# A Helical Minibinder on the Loops of a HAD Hydrolase

The target, a HAD hydrolase family protein from the Terrabacteria group, presents a site built largely from loops, where charged side chains and exposed backbone lie beside nonpolar patches. A binder must cover the greasy surfaces while compensating the polar groups for the water it displaces. All structures and binding effects described here are computed rather than measured, and they may be mistaken.

Target sequence: MSQLKLHNPGRVALLATDVDGVLTDGGMYFGPHGQAMKRFDVKDGYGLKMLQRSGVPVAWITADDSAITRARAEALRIDVVRNGVAEKLEALIQVARQLDCGMDAVVYMGDDLNDLPVCGKVGSFVAVADAVEQVHRVADAVTSAPGGYGAVRQVCEAIIEHNRRFG

Starting binder, 87 residues: SSAADRAAARFRSALAAFSDYSRRNGGNPDDPEEIRLFKAAANAFIELKKKSSDRRLLNKLYFQLKQLAADNGFLELFVEYRDEIYS

The predicted pose of the binder on its target:
């Protein structure tokens, strides 16, 4: 947990995550009418609540446009949710501007090639343990837990610990 | 200190040279001259970090180097220098 080193030069002011492959294991549960369910980890939910209570807002930025993701976000009172996103970096820049947050104060979690445009553009890009190799090669940090099994919790705890160094 | 000021000037000059070359030549991590210019900027930052205690300046310049590396296809090479730069 405390071994995850963030590379933000100052205080972290935003955690942004993808959903599928980060908050979930990337498994797709299809029924005859499309995606039927997603599995979320309780430890991640608790981590997000702890982070929000510490004063760091949370954003979800996802290509997924399902009611499932919206329902989970509502249950956790996620501060900003951007669904149906094709261009993750552009959406992230817009969220950061809305929150008056510099990109150097952002931690972004990703797992796959569509997250690559964010790499190098935020204070810390954190790959989940089971992210694709291309993402691992350029990530600032890598979680020990895979997506959907506590990876987000690890980053939440790392942000809280990181911010203690800045007051 | 004047040593830190000179190191910052050298870094800014090296960063500008990399940025200007990359803008003219399209950001190519297989171009030997572009590689040389990036390495010069990265090494100049390492020297600046040895001579400056100005955390705000170091943080600003670190992020500028990282962003330019990402913009020009040099992020993998930046990562090779990161442990020296950040530590």
């Amino acid at each position: 947990m405390s071994q995850l080193k963030l590379h933000n030069p100052g205080r972290v002011a935003l955690l942004a995550t993808d959903v599928d492959g980060v908050l979930t294991d990337g498994g797709m549960y299809f029924g005859p009418h499309g995606q039927a369910m997603k599995r979320f980890d309780v430890k991640d939910g608790y981590g997000l609540k702890m982070l929000q209570r510490s004063g760091v807002p949370v954003a979800w930025i996802t290509a997924d446009d399902s009611a499932i993701t919206r329902a989970r976000a509502e249950a956790l009172r996620i501060d900003v949710v951007r669904n149906g996103v094709a261009e993750k970096l552009e959406a992230l820049i817009q969220v950061a501007r809305q929150l008056d947050c510099g990109m150097d104060a952002v931690v972004y979690m990703g797992d796959d090639l569509n997250d690559l445009p964010v790499c190098g553009k935020v204070g810390s890009f954190v790959a989940v343990a089971d992210a694709v190799e291309q993402v691992h090669r350029v990530a600032d940090a890598v979680t020990s837990a895979p997506g959907g099994y506590g990876a987000v919790r690890q980053v939440c705890e790392a942000i809280i610990e990181h911010n203690r160094r800045f007051g | 200190s004047s040593a830190a000021d000179r190191a910052a000037a050298r870094f800014r000059s090296a960063l500008a040279a990399f940025s200007d070359y990359s803008r003219r030549n399209g950001g190519n991590p297989d171009d030997p001259e572009e590689i040389r210019l990036f390495k010069a900027a990265a090494n100049a930052f390492i020297e600046l970090k040895k001579k400056s205690s100005d955390r705000r300046l170091l943080n600003k310049l670190y992020f500028q180097l990282k962003q330019l590396a990402a913009d020009n296809g040099f992020l993998e090479l930046f990562v090779e220098y990161r442990d020296e730069i950040y530590s």

Helix 3 of the binder lies against the target's Pro9, Met103, Asp104 and the loop around Lys121, while helix 4 reaches from Val138 to His7. Both meet the target's Asp140. Each round mutates the baseline, the best binder so far.

## The contact surfaces of helices 3 and 4

In round 1, F63A ranks far lower than the starting design and is dropped. The binder's Phe63 rests against the target's Met103, Asp104, Lys121 and Val122, and with alanine no reliable bound arrangement emerges. A methyl group probably leaves too much of this patch uncovered.

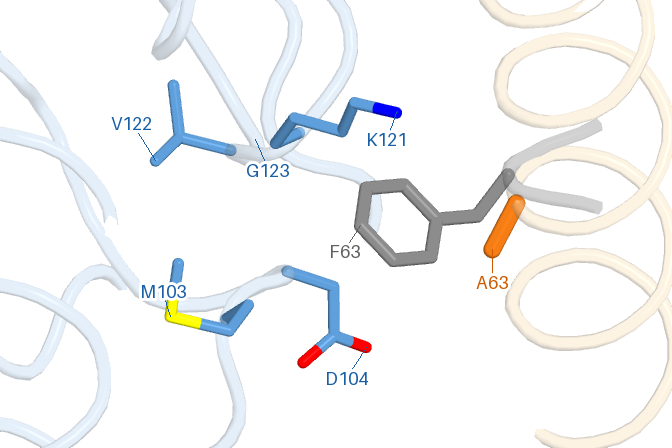
F63A beside target Met103, Asp104, Lys121, Val122 and Gly123, with the old side chain gray, the new one orange and target residues blue. Throughout, dashed lines are the polar contacts of just the one model drawn; some don't hold up in repeat predictions, and the text doesn't count them.

Round 2 combines F63L with L75Y and also ranks far lower, so the starting design stays. The binder's Leu75 normally covers the target's Cys119, Gly120 and Val138, but this variant cannot be placed with confidence. Either the smaller residue at 63 or the bulkier one at 75 could be responsible.

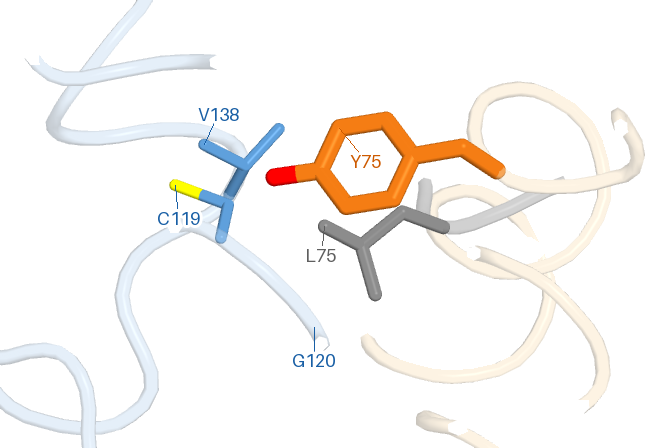
L75Y near target Cys119, Gly120 and Val138.

N59R with E76P, in round 3, leaves the ranking about level and is not retained. Like asparagine, the binder's Arg59 touches the target's Pro9 and hydrogen-bonds to its backbone. Pro76 still meets the target's Val138 but loses the salt bridge to Arg137, while the binder's Tyr86 gains contact with Pro9. The bridge seems dispensable, unless other changes offset its loss.

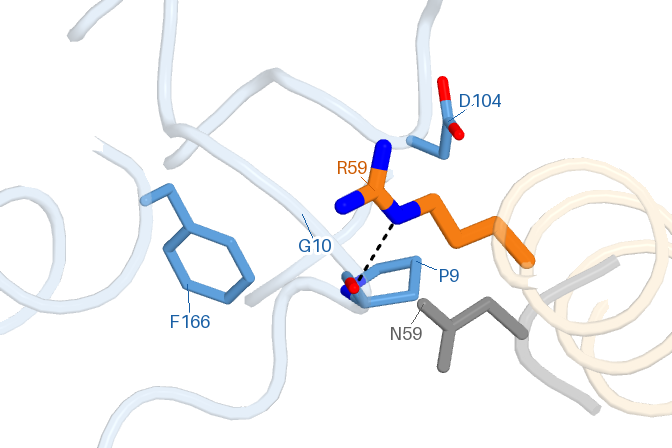
N59R with target Pro9, Gly10, Asp104 and Phe166.

The round 4 pair, L75M and V79L, is predicted to strengthen binding and becomes the baseline. The partners are unchanged: binder position 75 covers the target's Cys119, Gly120 and Val138, and position 79 leans on Val138. Flexible methionine and longer leucine may fit this nonpolar surface more closely, although their contributions cannot be separated.

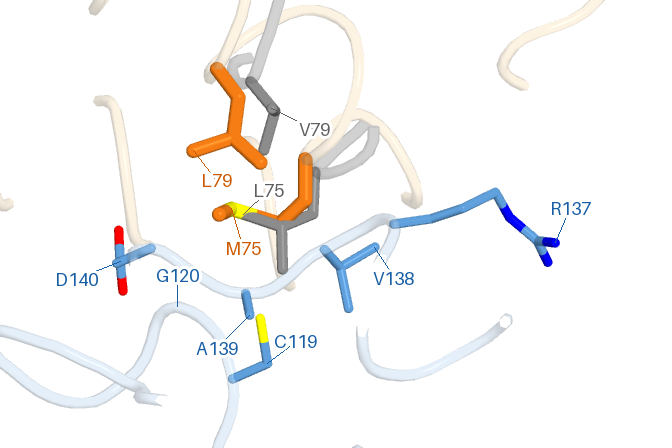
L75M and V79L against target Cys119, Gly120 and Arg137 through Asp140.

## Around His7, Asp140 and Lys121

Round 5 introduces R82Q, which ranks higher and is carried forward. In the baseline, the binder's Arg82 hydrogen-bonds to the target's His7 and the backbone of Asp140, and forms a salt bridge with Asp140. Glutamine gives up the charge but hydrogen-bonds to both residues and still lies against His7. The binder's Tyr62 and Tyr86 also gain contacts with the target's Pro9 and Lys5, respectively. A shorter, neutral group may suffice because the binder's Lys66 already pairs with Asp140.

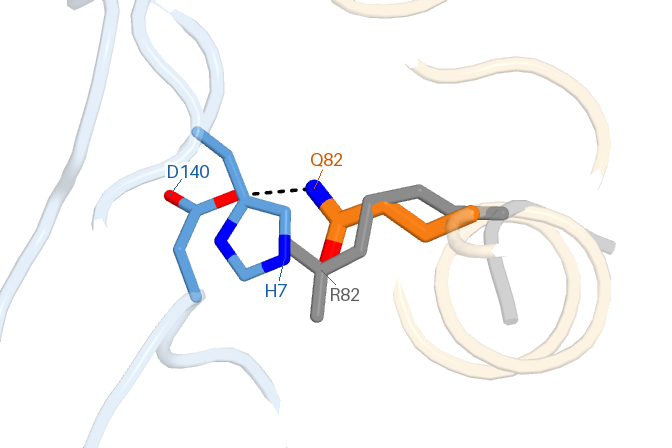
R82Q with target His7 and Asp140.

E34A and Q67V together raise the ranking in round 6, and both join the baseline. Binder position 34, on helix 2, has no lasting target contact in either form. Gln67 only grazes the target's Gly120 and Lys121, whereas valine settles against Lys121. Nonpolar contact with the lysine's hydrocarbon stem is a plausible explanation, though an indirect effect of Ala34 remains possible.

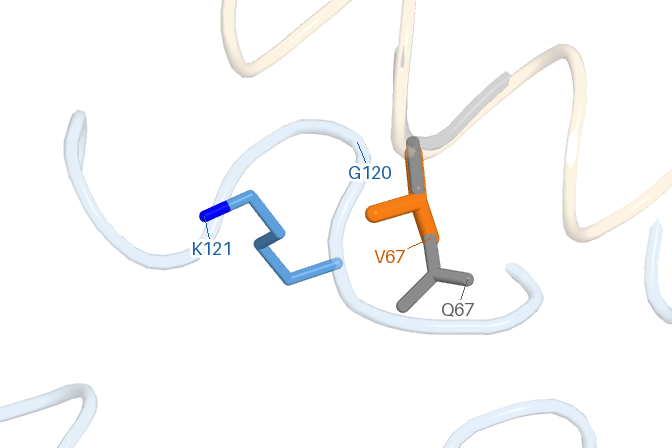
Q67V beside target Gly120 and Lys121.

## The Val138 patch and the Gly120 loop

In round 7, E76L with L79Y is predicted to weaken binding sharply and is discarded. The binder's Leu79 sits on the target's Val138 and Ala139; tyrosine extends to Asp140 and adds hydrogen bonds to the target backbone. However, Leu76 scarcely reaches the target's Arg137, which glutamate lay against, and the binder's Met75 loses Cys119 and Val138. The ring may be prying helix 4 away at a cost the new bonds cannot repay.

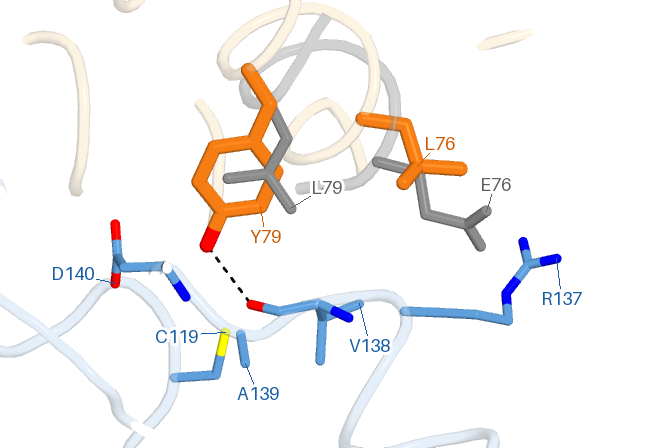
L79Y and E76L near target Cys119 and Arg137 through Asp140.

Round 8, R55H with L79M, ranks lower, leaving the baseline intact. Neither residue at binder position 55 touches the target consistently. Met79 keeps the target's Val138 but exchanges Ala139 for Asp140. Branched leucine may fit here better, although the mutation at 55 could also contribute.

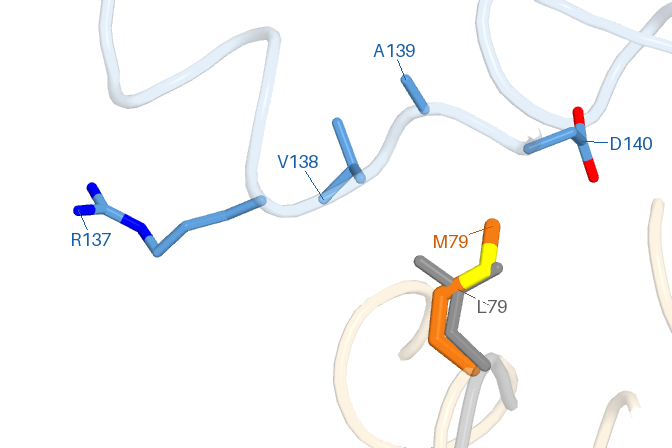
L79M with target Arg137, Val138, Ala139 and Asp140.

R55K and A70K, in round 9, send the ranking far lower and are set aside. No dependable complex is modelled. The binder's Ala70 lies directly against the target's Gly120, so a long lysine could crowd the loop and bring positive charge near Lys121. That makes A70K the likelier cause, though it is not tested alone.

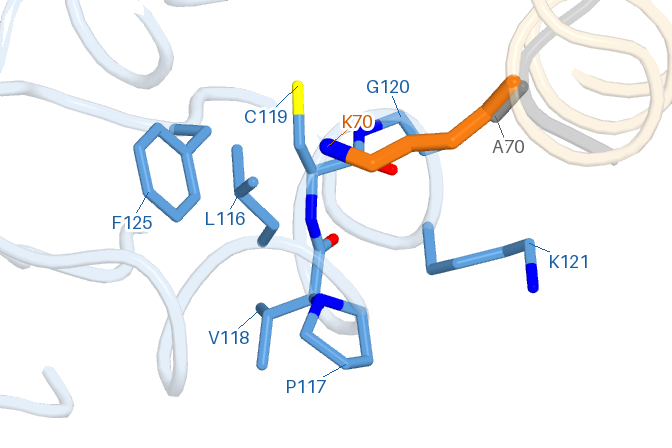
A70K laid onto the earlier design's pose, among target Leu116 through Lys121 and Phe125.

Round 10 pairs N59I with L79W, ranks far lower and is not adopted. The binder's Ile59 touches the target's Pro9, Gly10 and Asp104, but cannot make asparagine's hydrogen bond to the Pro9 backbone. Trp79 adds a hydrogen bond to the target's Asp140, while the binder's Met75 again loses Cys119 and Val138, and Glu76 loses Arg137. The resemblance to round 7 suggests that large rings at 79 displace their neighbors.

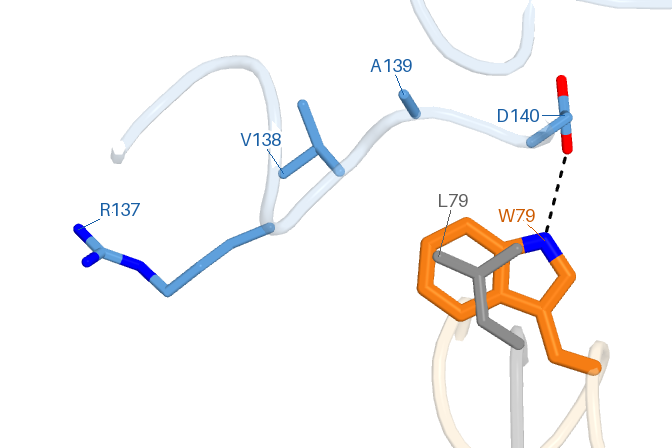
L79W against target Arg137, Val138, Ala139 and Asp140.

With K66H alone, round 11 brings a large predicted weakening of binding, so lysine stays. The binder's Lys66 passes over the target's Gly120, hydrogen-bonds to the backbone of Val122 and Gly123, and forms a salt bridge with Asp140. Histidine hydrogen-bonds to Asp140 and the Gly120 backbone instead. Shorter and mostly uncharged, it apparently cannot replace an ammonium group that satisfies backbone carbonyls and a carboxylate at once.

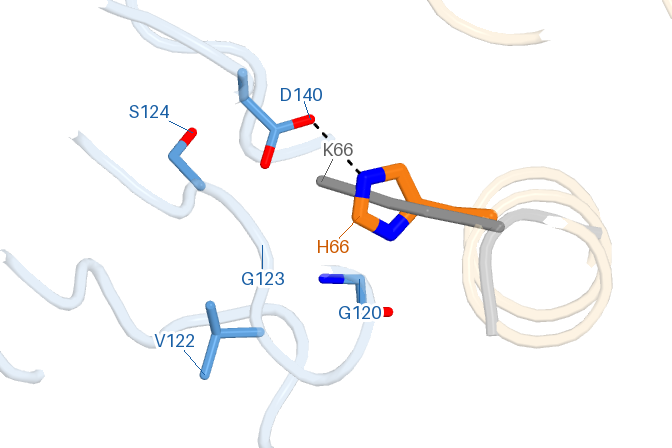
K66H with target Gly120, Val122, Gly123, Ser124 and Asp140.

N59R returns with A70S in round 12; the ranking barely moves, and neither is kept. The binder's Arg59 preserves the Pro9 contacts and also reaches the target's Phe166. Ser70 remains against the target's Gly120 and adds hydrogen bonds to Lys121 and the Cys119 backbone. A small polar residue seems to fit, but its bonds may merely replace those with water.

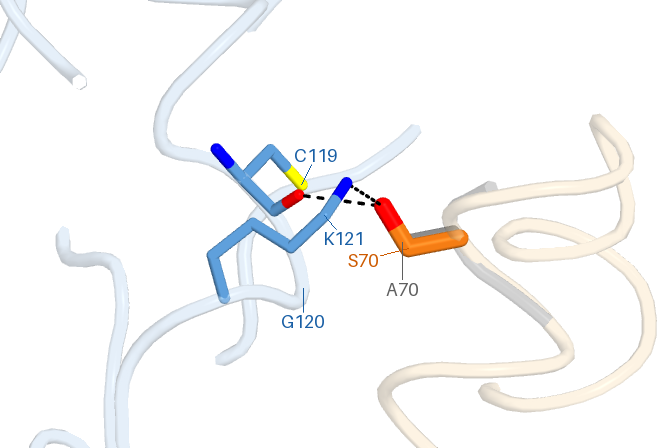
A70S beside target Cys119, Gly120 and Lys121.

## Outlying positions and the face of helix 3

Round 13, A3E with L68A, ranks about the same, and the baseline stands. Neither binder position, on helices 1 and 3 respectively, holds a contact with the target before or after mutation, consistent with the flat result.

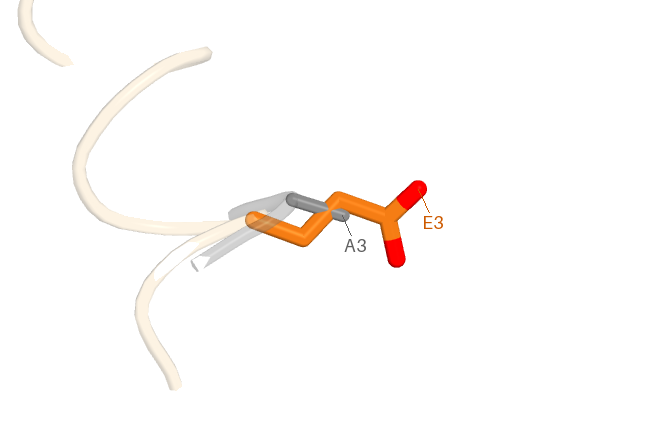
A3E, with no target residue close enough to be drawn.

In round 14, F63E ranks far lower and is rejected. The binder's contacts through Phe63 give way to a complex too uncertain to interpret. Glutamate would put a negative charge beside the target's Asp104 and remove the ring from Met103 and Val122, both probably costly.

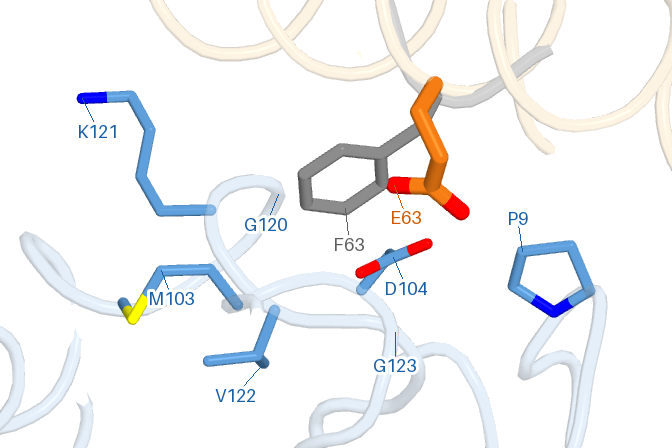
F63E laid onto the earlier design's pose, near target Pro9, Met103, Asp104 and Gly120 through Gly123.

D71E makes little difference to the ranking in round 15, and aspartate is kept. The binder's Asp71 forms a salt bridge with the target's Lys121, which the longer glutamate only brushes. This bridge, too, appears to contribute little.

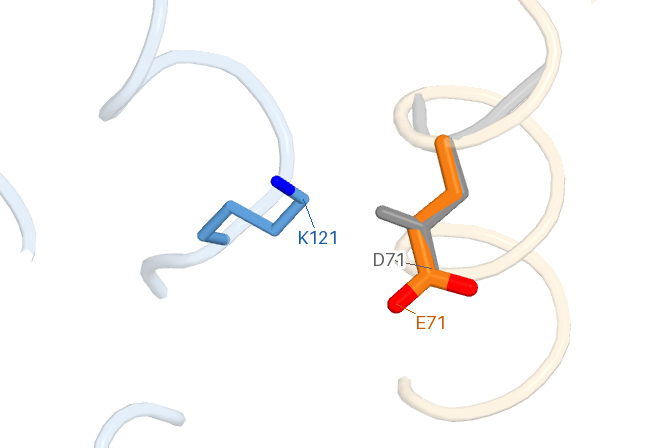
D71E near target Lys121.

Round 16 joins F63L to V67A and is predicted to weaken binding greatly, so neither is taken up. The binder's Leu63 retains the target's Met103, Asp104 and Val122 but loses Lys121. Ala67 still touches Lys121 and gains a backbone hydrogen bond with Gly120. Farther away, the binder's Asn59 loses its hydrogen bond to Pro9, and Tyr86 trades the target's Lys5 and His7 for Pro9. Shrinking both side chains may shift the whole binder, and every tested replacement of Phe63 accompanies a large drop.

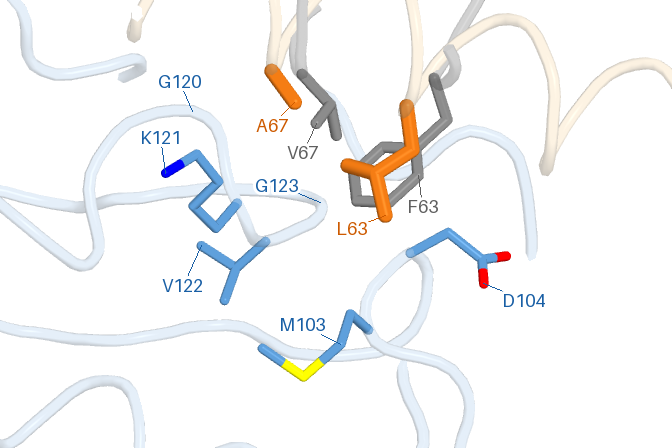
F63L and V67A with target Met103, Asp104 and Gly120 through Gly123.

## What the site asks of a binder

The best design is the baseline from round 6, carrying E34A, Q67V, L75M, V79L and R82Q. It ranks far higher than the start, and its interface is predicted with confidence.

Final binder: SSAADRAAARFRSALAAFSDYSRRNGGNPDDPEAIRLFKAAANAFIELKKKSSDRRLLNKLYFQLKVLAADNGFMELFLEYQDEIYS

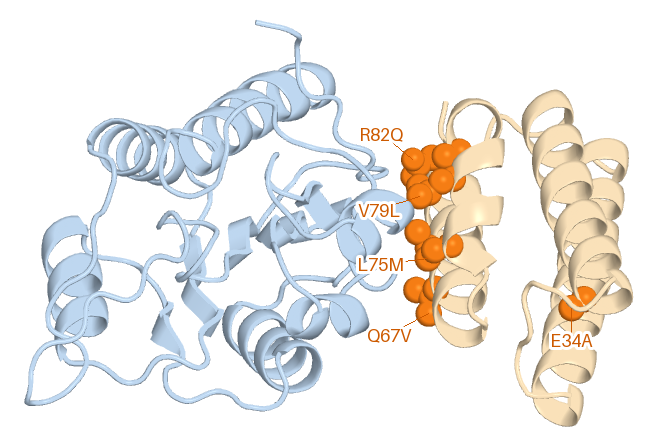
The final complex, with the target pale blue, the binder pale orange and side chains that differ from the start as orange spheres.

On binder helix 3, the predictions favor phenylalanine at 63, covering the target's Met103 and Val122, and lysine at 66, linking the loop backbone to Asp140. They also support a small residue at 70, a hydrogen-bond donor at 59 and, tentatively, valine at 67. On helix 4, they favor methionine at 75 together with leucine at 79 over the target's Val138, and neutral glutamine at 82 between His7 and Asp140, with Tyr86 alongside His7.

The predictions argue against a smaller or acidic residue at 63 and histidine at 66 and, from paired mutations, against lysine at 70 and large rings at 79. Salt bridges from 71 and 76 appear optional, and extra hydrogen bonds are not expected to compensate for disturbed nonpolar packing.